Substitutions in a minibinder against a bacterial glutamine amidotransferase type-2 domain-containing protein

The starting design was a 65-residue minibinder that rested its second and third helices and its N-terminal loop against a bacterial glutamine amidotransferase type-2 domain-containing protein. All structures and changes in binding described here were computed, not measured.

Target sequence: MMNRPVPQEKPPMCRMLAFASQKPLDIAPFLAHLARLSAHGNLVERWEKRPGGNHPDGWGIAFRGTGETRLLRSGEPAATDPGLAGIRGSADWFLGHVRYASDTATVNERNAHPFLVDGIALGHNGTFRGRIGEEAGSRKVSDTLIFLERLAGAWKERTLAGLHGALERLLSDRGLVGNYSAANMLILSGESLFALRNYRKDEGYYTLYLQAEAGRVTVASEPLDDPPGWRLLDDGELVELSPQAPRSMRIRLAP

Starting design: MEVPKVNLPEEVRKEFEEKFKEIVEKYDDPQERAREFLKFADKKASEYHSSDEGYLLFFELMAQL

Backbone model:
Amino acid sequence: MMNRPVPQEKPPMCRMLAFASQKPLDIAPFLAHLARLSAHGNLVERWEKRPGGNHPDGWGIAFRGTGETRLLRSGEPAATDPGLAGIRGSADWFLGHVRYASDTATVNERNAHPFLVDGIALGHNGTFRGRIGEEAGSRKVSDTLIFLERLAGAWKERTLAGLHGALERLLSDRGLVGNYSAANMLILSGESLFALRNYRKDEGYYTLYLQAEAGRVTVASEPLDDPPGWRLLDDGELVELSPQAPRSMRIRLAP
Amino acid sequence: MEVPKVNLPEEVRKEFEEKFKEIVEKYDDPQERAREFLKFADKKASEYHSSDEGYLLFFELMAQL
Repeated sequence: MMNRPVPQEKPPMCRMLAFASQKPLDIAPFLAHLARLSAHGNLVERWEKRPGGNHPDGWGIAFRGTGETRLLRSGEPAATDPGLAGIRGSADWFLGHVRYASDTATVNERNAHPFLVDGIALGHNGTFRGRIGEEAGSRKVSDTLIFLERLAGAWKERTLAGLHGALERLLSDRGLVGNYSAANMLILSGESLFALRNYRKDEGYYTLYLQAEAGRVTVASEPLDDPPGWRLLDDGELVELSPQAPRSMRIRLAP
Repeated sequence: MEVPKVNLPEEVRKEFEEKFKEIVEKYDDPQERAREFLKFADKKASEYHSSDEGYLLFFELMAQL
């Protein structure tokens, strides 16, 4: 006699982008890129995960304008939300995220990335399991928010080296994070922006590309334009997005 | 709601406007309209010096509906 199978939940999926720049950039083109990724992801469509490759289940941005970080989130589809289209500003640092939810009942502003805890903003593509997954279920909040709470506690010195150590410790704890799908992350703390690419499966979907130009560095789930210059981050590559010169470290995870 | 205006050469703007009109006539679903127009903008980005303007024009044109 066969028992009812354990549900195989399709994890949430996303597209995200960030830039850091010596001189403030108009954010409107990046808002338009978020709208594009919400309506259609070219790389996702080619990977054939879903027809159209859309991510319509909410959006969020964090950016530093005139002296302070702003956080705006919505459960509306980015491509058709006048609230996104009307945002104006320039920014030294920008982080944007568009979401594809496995359960449309979770589509709301509260579940949109990035999350903010103790001065750290986090956008994530992937799904944590283990104790983080259990706590997300019992608290009825995002697994990413709970990971960020743990990261805020573990990241003592808010430097690249401090982040590297905190991420290695947290992601190596198999009881805490479980058999997670991916830990692709865009992390903003103070004036510093970081990107991690790390995945356990679906490498063709869990992508992050970096483009370094004079005075600007950009990371995005998919290249934002056609010209060459987008480099796929390695698995385990942690990058500090410094507009003068990005710096990389590698996380090494316990088996 | 106020959406930024895009500065484009007139002939380029006309090409995007004609494509937008075609898409609006062909599709009723705003998500599908967005998808088709933004795919068109991707295609045109390699043909124009300043590729971001096509994406920004999408916001302007949607606001005029």

On binder helix 3, Phe59 lay against a nonpolar patch formed by target Leu31, Ala32, Ala35 and Ala85. Binder Asp52, Tyr55 and Leu56 lined the target helix running from Ala28 to Arg36. Binder helix 2 made more polar contacts, including a salt bridge from its Asp42 to target Arg36.

Once phenylalanine replaced binder Met1 and asparagine replaced Phe59, predicted binding became far weaker. Met1 had rested on target Pro82, Gly83 and Gly86, and Phe59 on the nonpolar patch, but the mutant could not be placed reliably. A small amide probably covered that patch poorly, although either substitution could have been responsible.

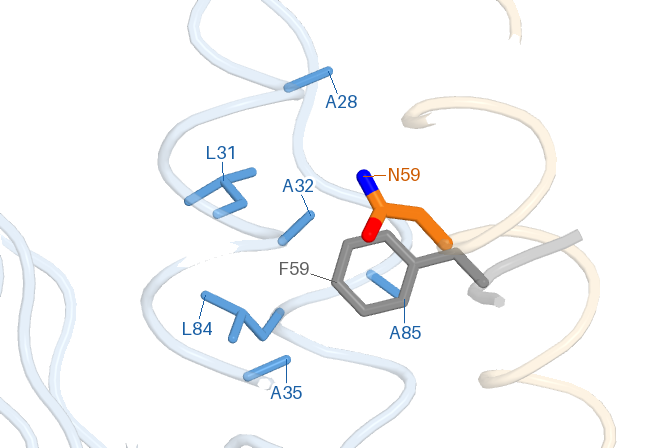
Asparagine (orange) in place of binder Phe59 (gray), with target Leu31, Ala32, Ala35 and Ala85 (blue). Each close-up shows one of several predicted models, with close polar atoms joined by dashes; the description keeps to bonds found in a majority of the models.

Serine in place of binder Ala34 and glutamine in place of Phe59 gave a far worse predicted binder. Ala34 had only grazed target Ala39 and Ala79. Both substitutions added polar groups opposite methyl side chains, a plausible mismatch, and no dependable pose emerged.

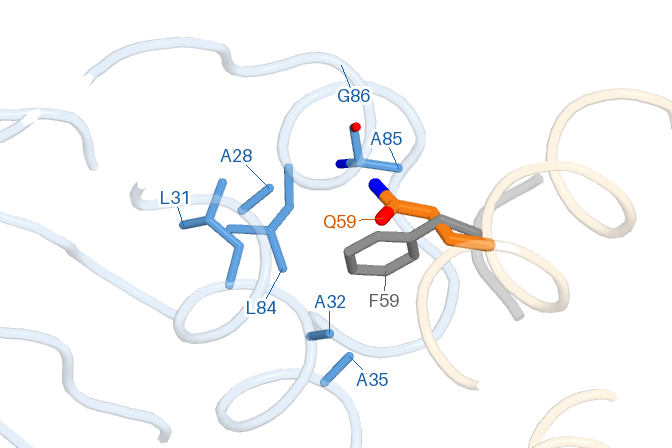
Glutamine in place of binder Phe59, overlaid on the earlier pose beside target Leu31, Ala32, Ala35 and Ala85.

With glutamate in place of binder Met1, computed affinity was far lower than that of the starting design. The binding position became uncertain. Target Pro82, Gly83 and Gly86 offered no positive charge to a carboxylate and may have favored the flexible, nonpolar methionine.

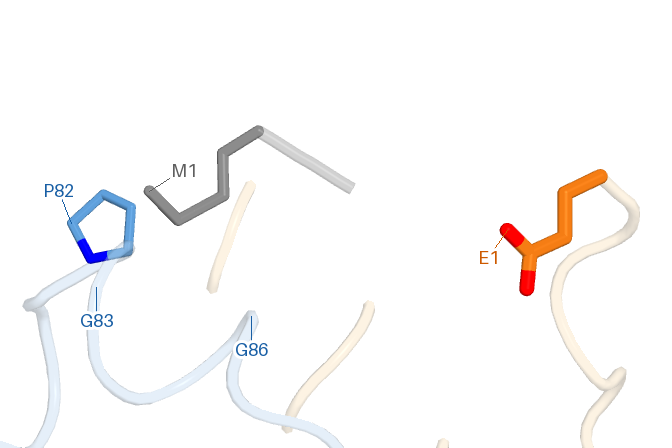
Glutamate in place of binder Met1, overlaid on the earlier pose beside target Pro82, Gly83 and Gly86.

Once glutamate was introduced in place of Leu56, the binder became weaker in the prediction. Leucine had covered target Ala28 and Pro29, where burying a charge would probably be costly. The mutant had no well-defined pose.

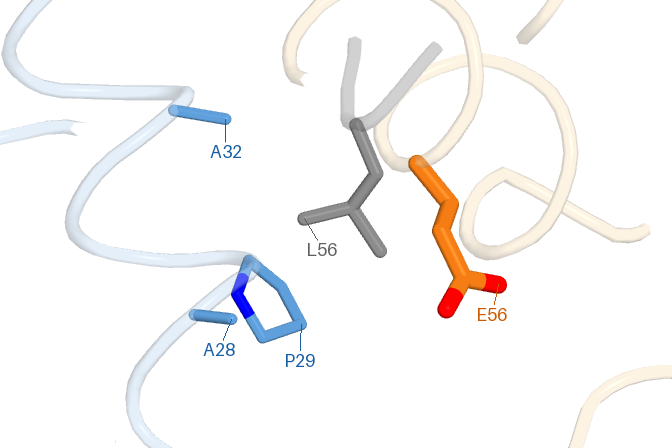
Glutamate in place of binder Leu56, overlaid on the earlier pose beside target Ala28, Pro29 and Ala32.

Alanine in place of binder Glu2, histidine in place of Gln31 and methionine in place of Phe59 made a far worse modelled binder. Glu2 had brushed target Gly86, while Gln31 had lain against target Pro77 and hydrogen-bonded to Thr80. Methionine kept position 59 nonpolar but lacked the ring. The complex was uncertain, and the three effects could not be separated.

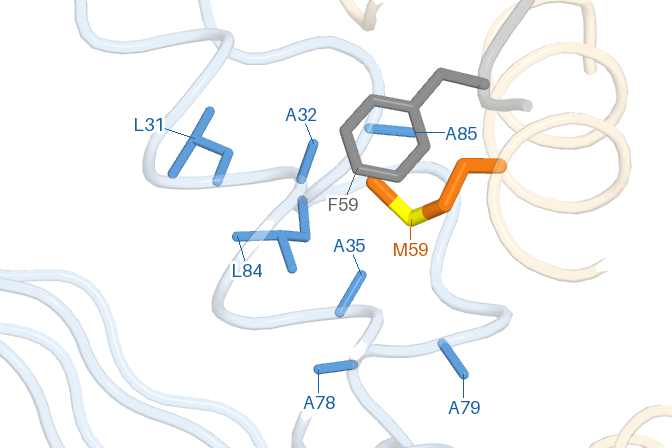
Methionine in place of binder Phe59, with target Leu31, Ala32, Ala35 and Ala85.

The expected affinity of the mutant with asparagine in place of binder Gln31 was far below that of the starting design. One methylene shorter, asparagine may have struggled to reach target Pro77 and Thr80, though there was no reliable pose to confirm this.

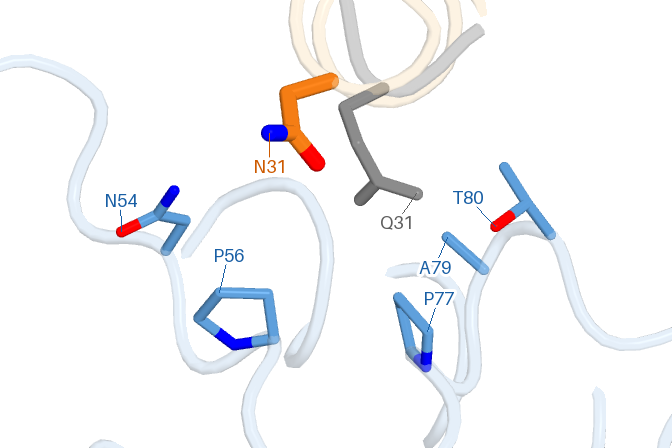
Asparagine in place of binder Gln31, overlaid on the earlier pose beside target Pro77, Ala79 and Thr80.

Once threonine replaced binder Met1 and aspartate replaced Glu2, computed binding became far weaker. Both side chains near target Gly86 were shortened, and the binder's placement became unclear. The loss was consistent with a role for Met1 but did not isolate it.

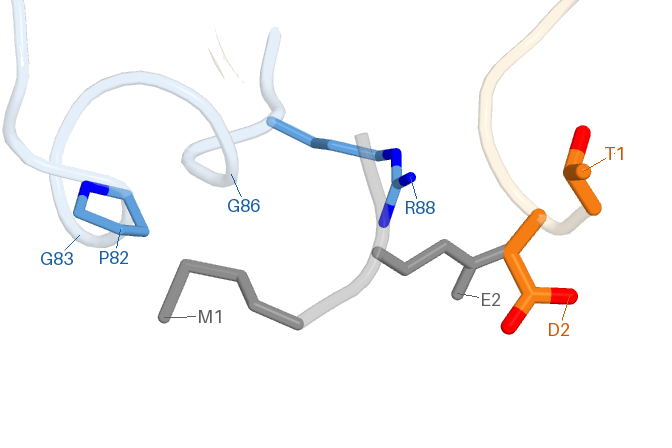
Threonine and aspartate in place of binder Met1 and Glu2, overlaid on the earlier pose beside target Pro82, Gly83 and Gly86.

Methionine in place of binder Gln31 gave a better predicted binder. The hydrogen bond to target Thr80 disappeared, but methionine nestled against target Ala39 and Ala79 as well as Pro77 and Thr80. Broader nonpolar contact apparently outweighed the lost bond. This mutant became the best design so far.

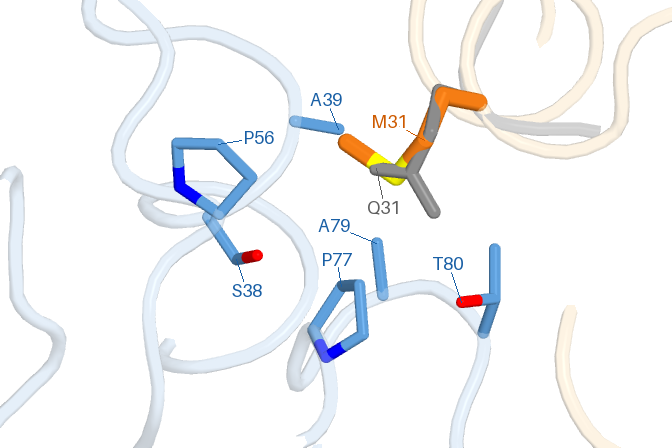
Methionine in place of binder Gln31, with target Ala39, Pro77, Ala79 and Thr80.

With glutamate in place of binder Asp42 and arginine in place of Leu56, modelled affinity was far lower than that of the best design so far. Asp42 had paired with target Arg36, and Leu56 had touched target Ala28. No trustworthy pose remained. The longer acid may have disturbed the salt bridge, or arginine may have suited the nonpolar surface poorly.

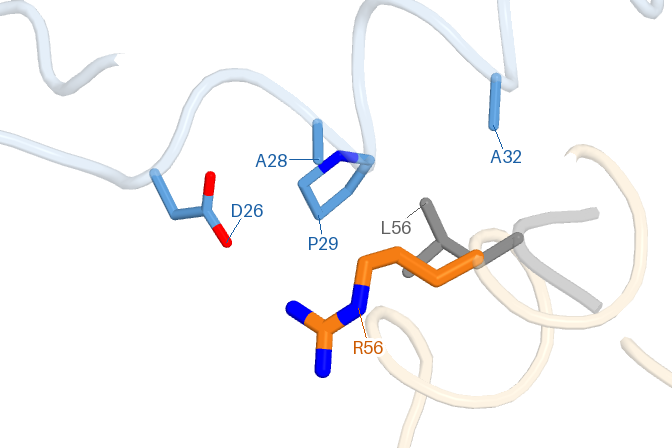
Arginine in place of binder Leu56, overlaid on the earlier pose beside target Ala28, Pro29 and Ala32.

Once phenylalanine replaced binder Leu38 and tyrosine replaced Leu56, predicted binding became tighter. Leu38 had contacted only target Arg36, whereas phenylalanine also reached target Ala35, Ala39 and Ala79. Tyr56 kept the contact with target Ala28, hydrogen-bonded to its backbone and extended to Ala32 and Ala85. Either ring could have helped by covering more of this alanine-rich surface, and both were carried forward.

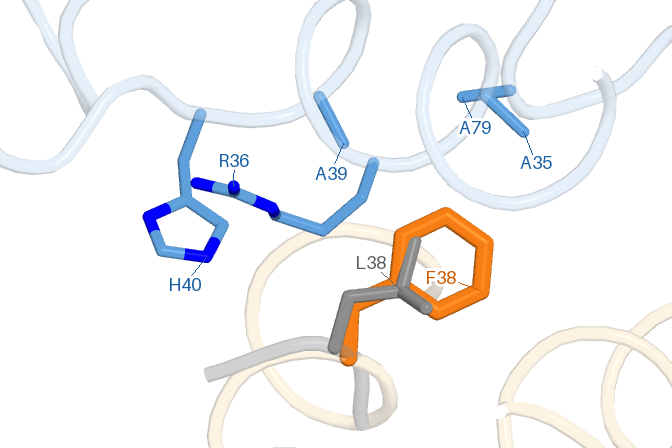
Phenylalanine in place of binder Leu38, with target Ala35, Arg36, Ala39 and Ala79.

Glutamate in place of binder Tyr56 gave a worse computed binder. Glutamate lay against target Ala28 and Pro29, without tyrosine's hydrogen bond or its contacts with Ala32 and Ala85. A new salt bridge between binder Arg35 and target Glu45 apparently did not compensate, and charge again seemed ill suited to position 56.

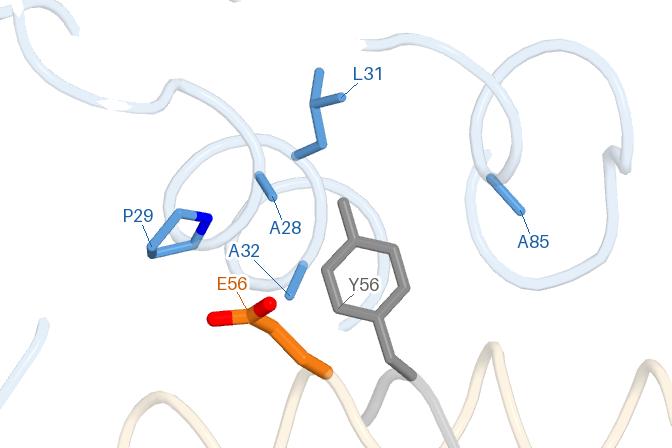
Glutamate in place of binder Tyr56, with target Ala28, Pro29, Ala32 and Ala85.

With asparagine in place of binder Met31 and leucine in place of Tyr56, expected affinity was lower than that of the best design so far. Methionine had been resting on target Pro56, Pro77 and Ala79, whereas asparagine only skimmed Pro77 and Thr80. Leucine retained just the contact with target Ala28. Asparagine's earlier result made it the likelier cause.

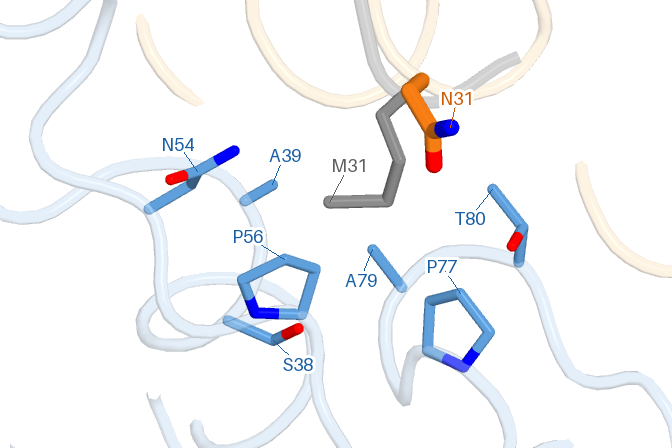
Asparagine in place of binder Met31, with target Pro56, Pro77, Ala79 and Thr80.

Once tyrosine replaced binder Phe16 and threonine replaced Asp52, modelled binding became tighter. Position 16, in helix 1, made no lasting target contact in either form. Aspartate had scarcely reached target Pro29 and Ala32, while threonine settled against both and against His33. Its uncharged, methyl-bearing side chain plausibly fitted better, though an indirect contribution from Tyr16 remained possible. Both substitutions were kept.

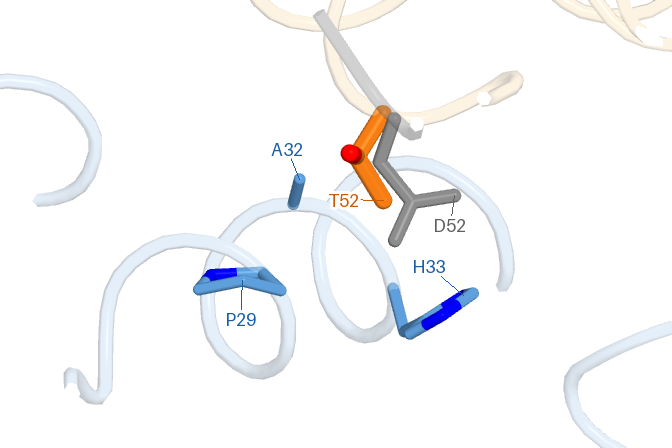
Threonine in place of binder Asp52, with target Pro29, Ala32 and His33.

Isoleucine in place of binder Arg35 and leucine in place of Phe58 made a far worse predicted binder. Arginine had stretched to target His40 and Gly52, but isoleucine met only Ala39. Leucine lost phenylalanine's faint contacts with target Ala79 and Thr80. The binder shifted, and its N-terminal loop gave up contacts with target Pro82, Gly86 and Arg88, suggesting that one or both larger side chains had helped set its orientation.

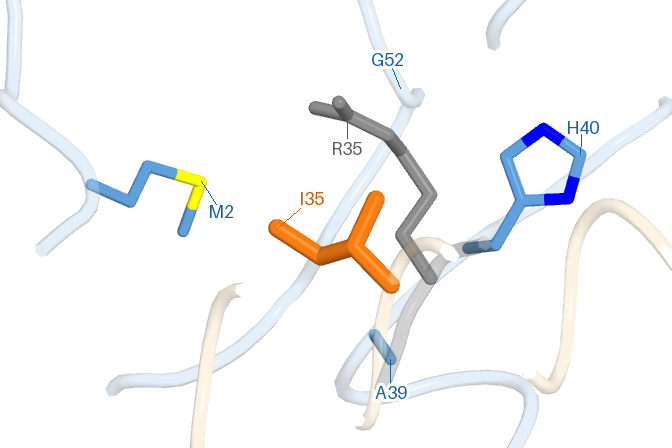
Isoleucine in place of binder Arg35, with target Ala39, His40 and Gly52.

With lysines in place of binder Asp28 and Glu32, and leucine in place of Tyr56, computed affinity was higher than that of the best design so far. Neither position 28 nor 32 engaged the target steadily, before or after. Leucine touched target Ala28 and Ala32 without tyrosine's hydrogen bond, and binder Asp42 regained its salt bridge with target Arg36. These contacts did not clearly explain the gain. All three substitutions were retained.

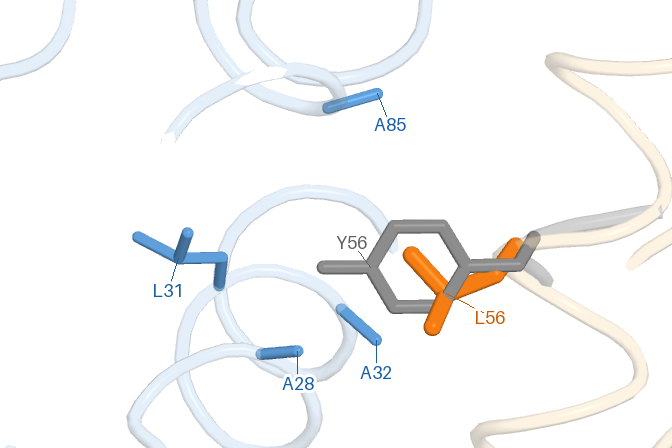
Leucine in place of binder Tyr56, with target Ala28, Leu31, Ala32 and Ala85.

This mutant was the best overall and was predicted to bind far better than the starting design. It differed from the start by Tyr16, Lys28, Met31, Lys32, Phe38 and Thr52.

Final design: MEVPKVNLPEEVRKEYEEKFKEIVEKYKDPMKRAREFFKFADKKASEYHSSTEGYLLFFELMAQL

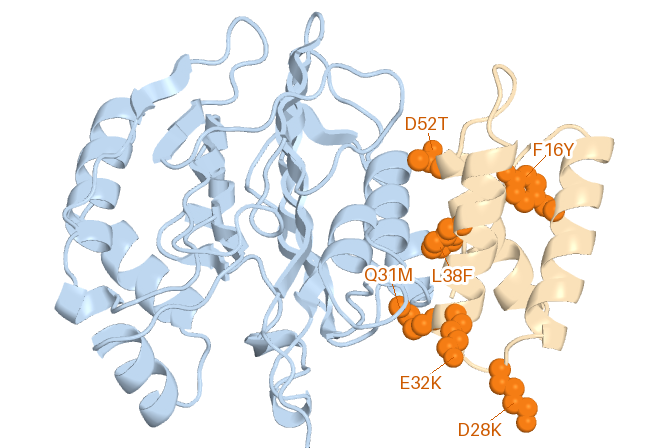
The final complex, with the target pale blue, the binder pale orange and the side chains that differ from the start as orange spheres.

Overall, the predictions favored nonpolar coverage of the target's alanines and prolines. On binder helix 2, this meant a long nonpolar side chain at 31 and an aromatic ring at 38, alongside Arg35 reaching target His40 and Asp42 pairing with target Arg36. On binder helix 3, they favored a small uncharged residue at 52, leucine or tyrosine at 56 and phenylalanine at 59, beside the unvaried Tyr55. Support for positions 35, 38, 42, 52 and 59 came only from combined substitutions. The clearest things to avoid were glutamate at binder position 1 or 56 and a short amide at 31, and every mutant that gave up Phe59 was also predicted to bind far more weakly.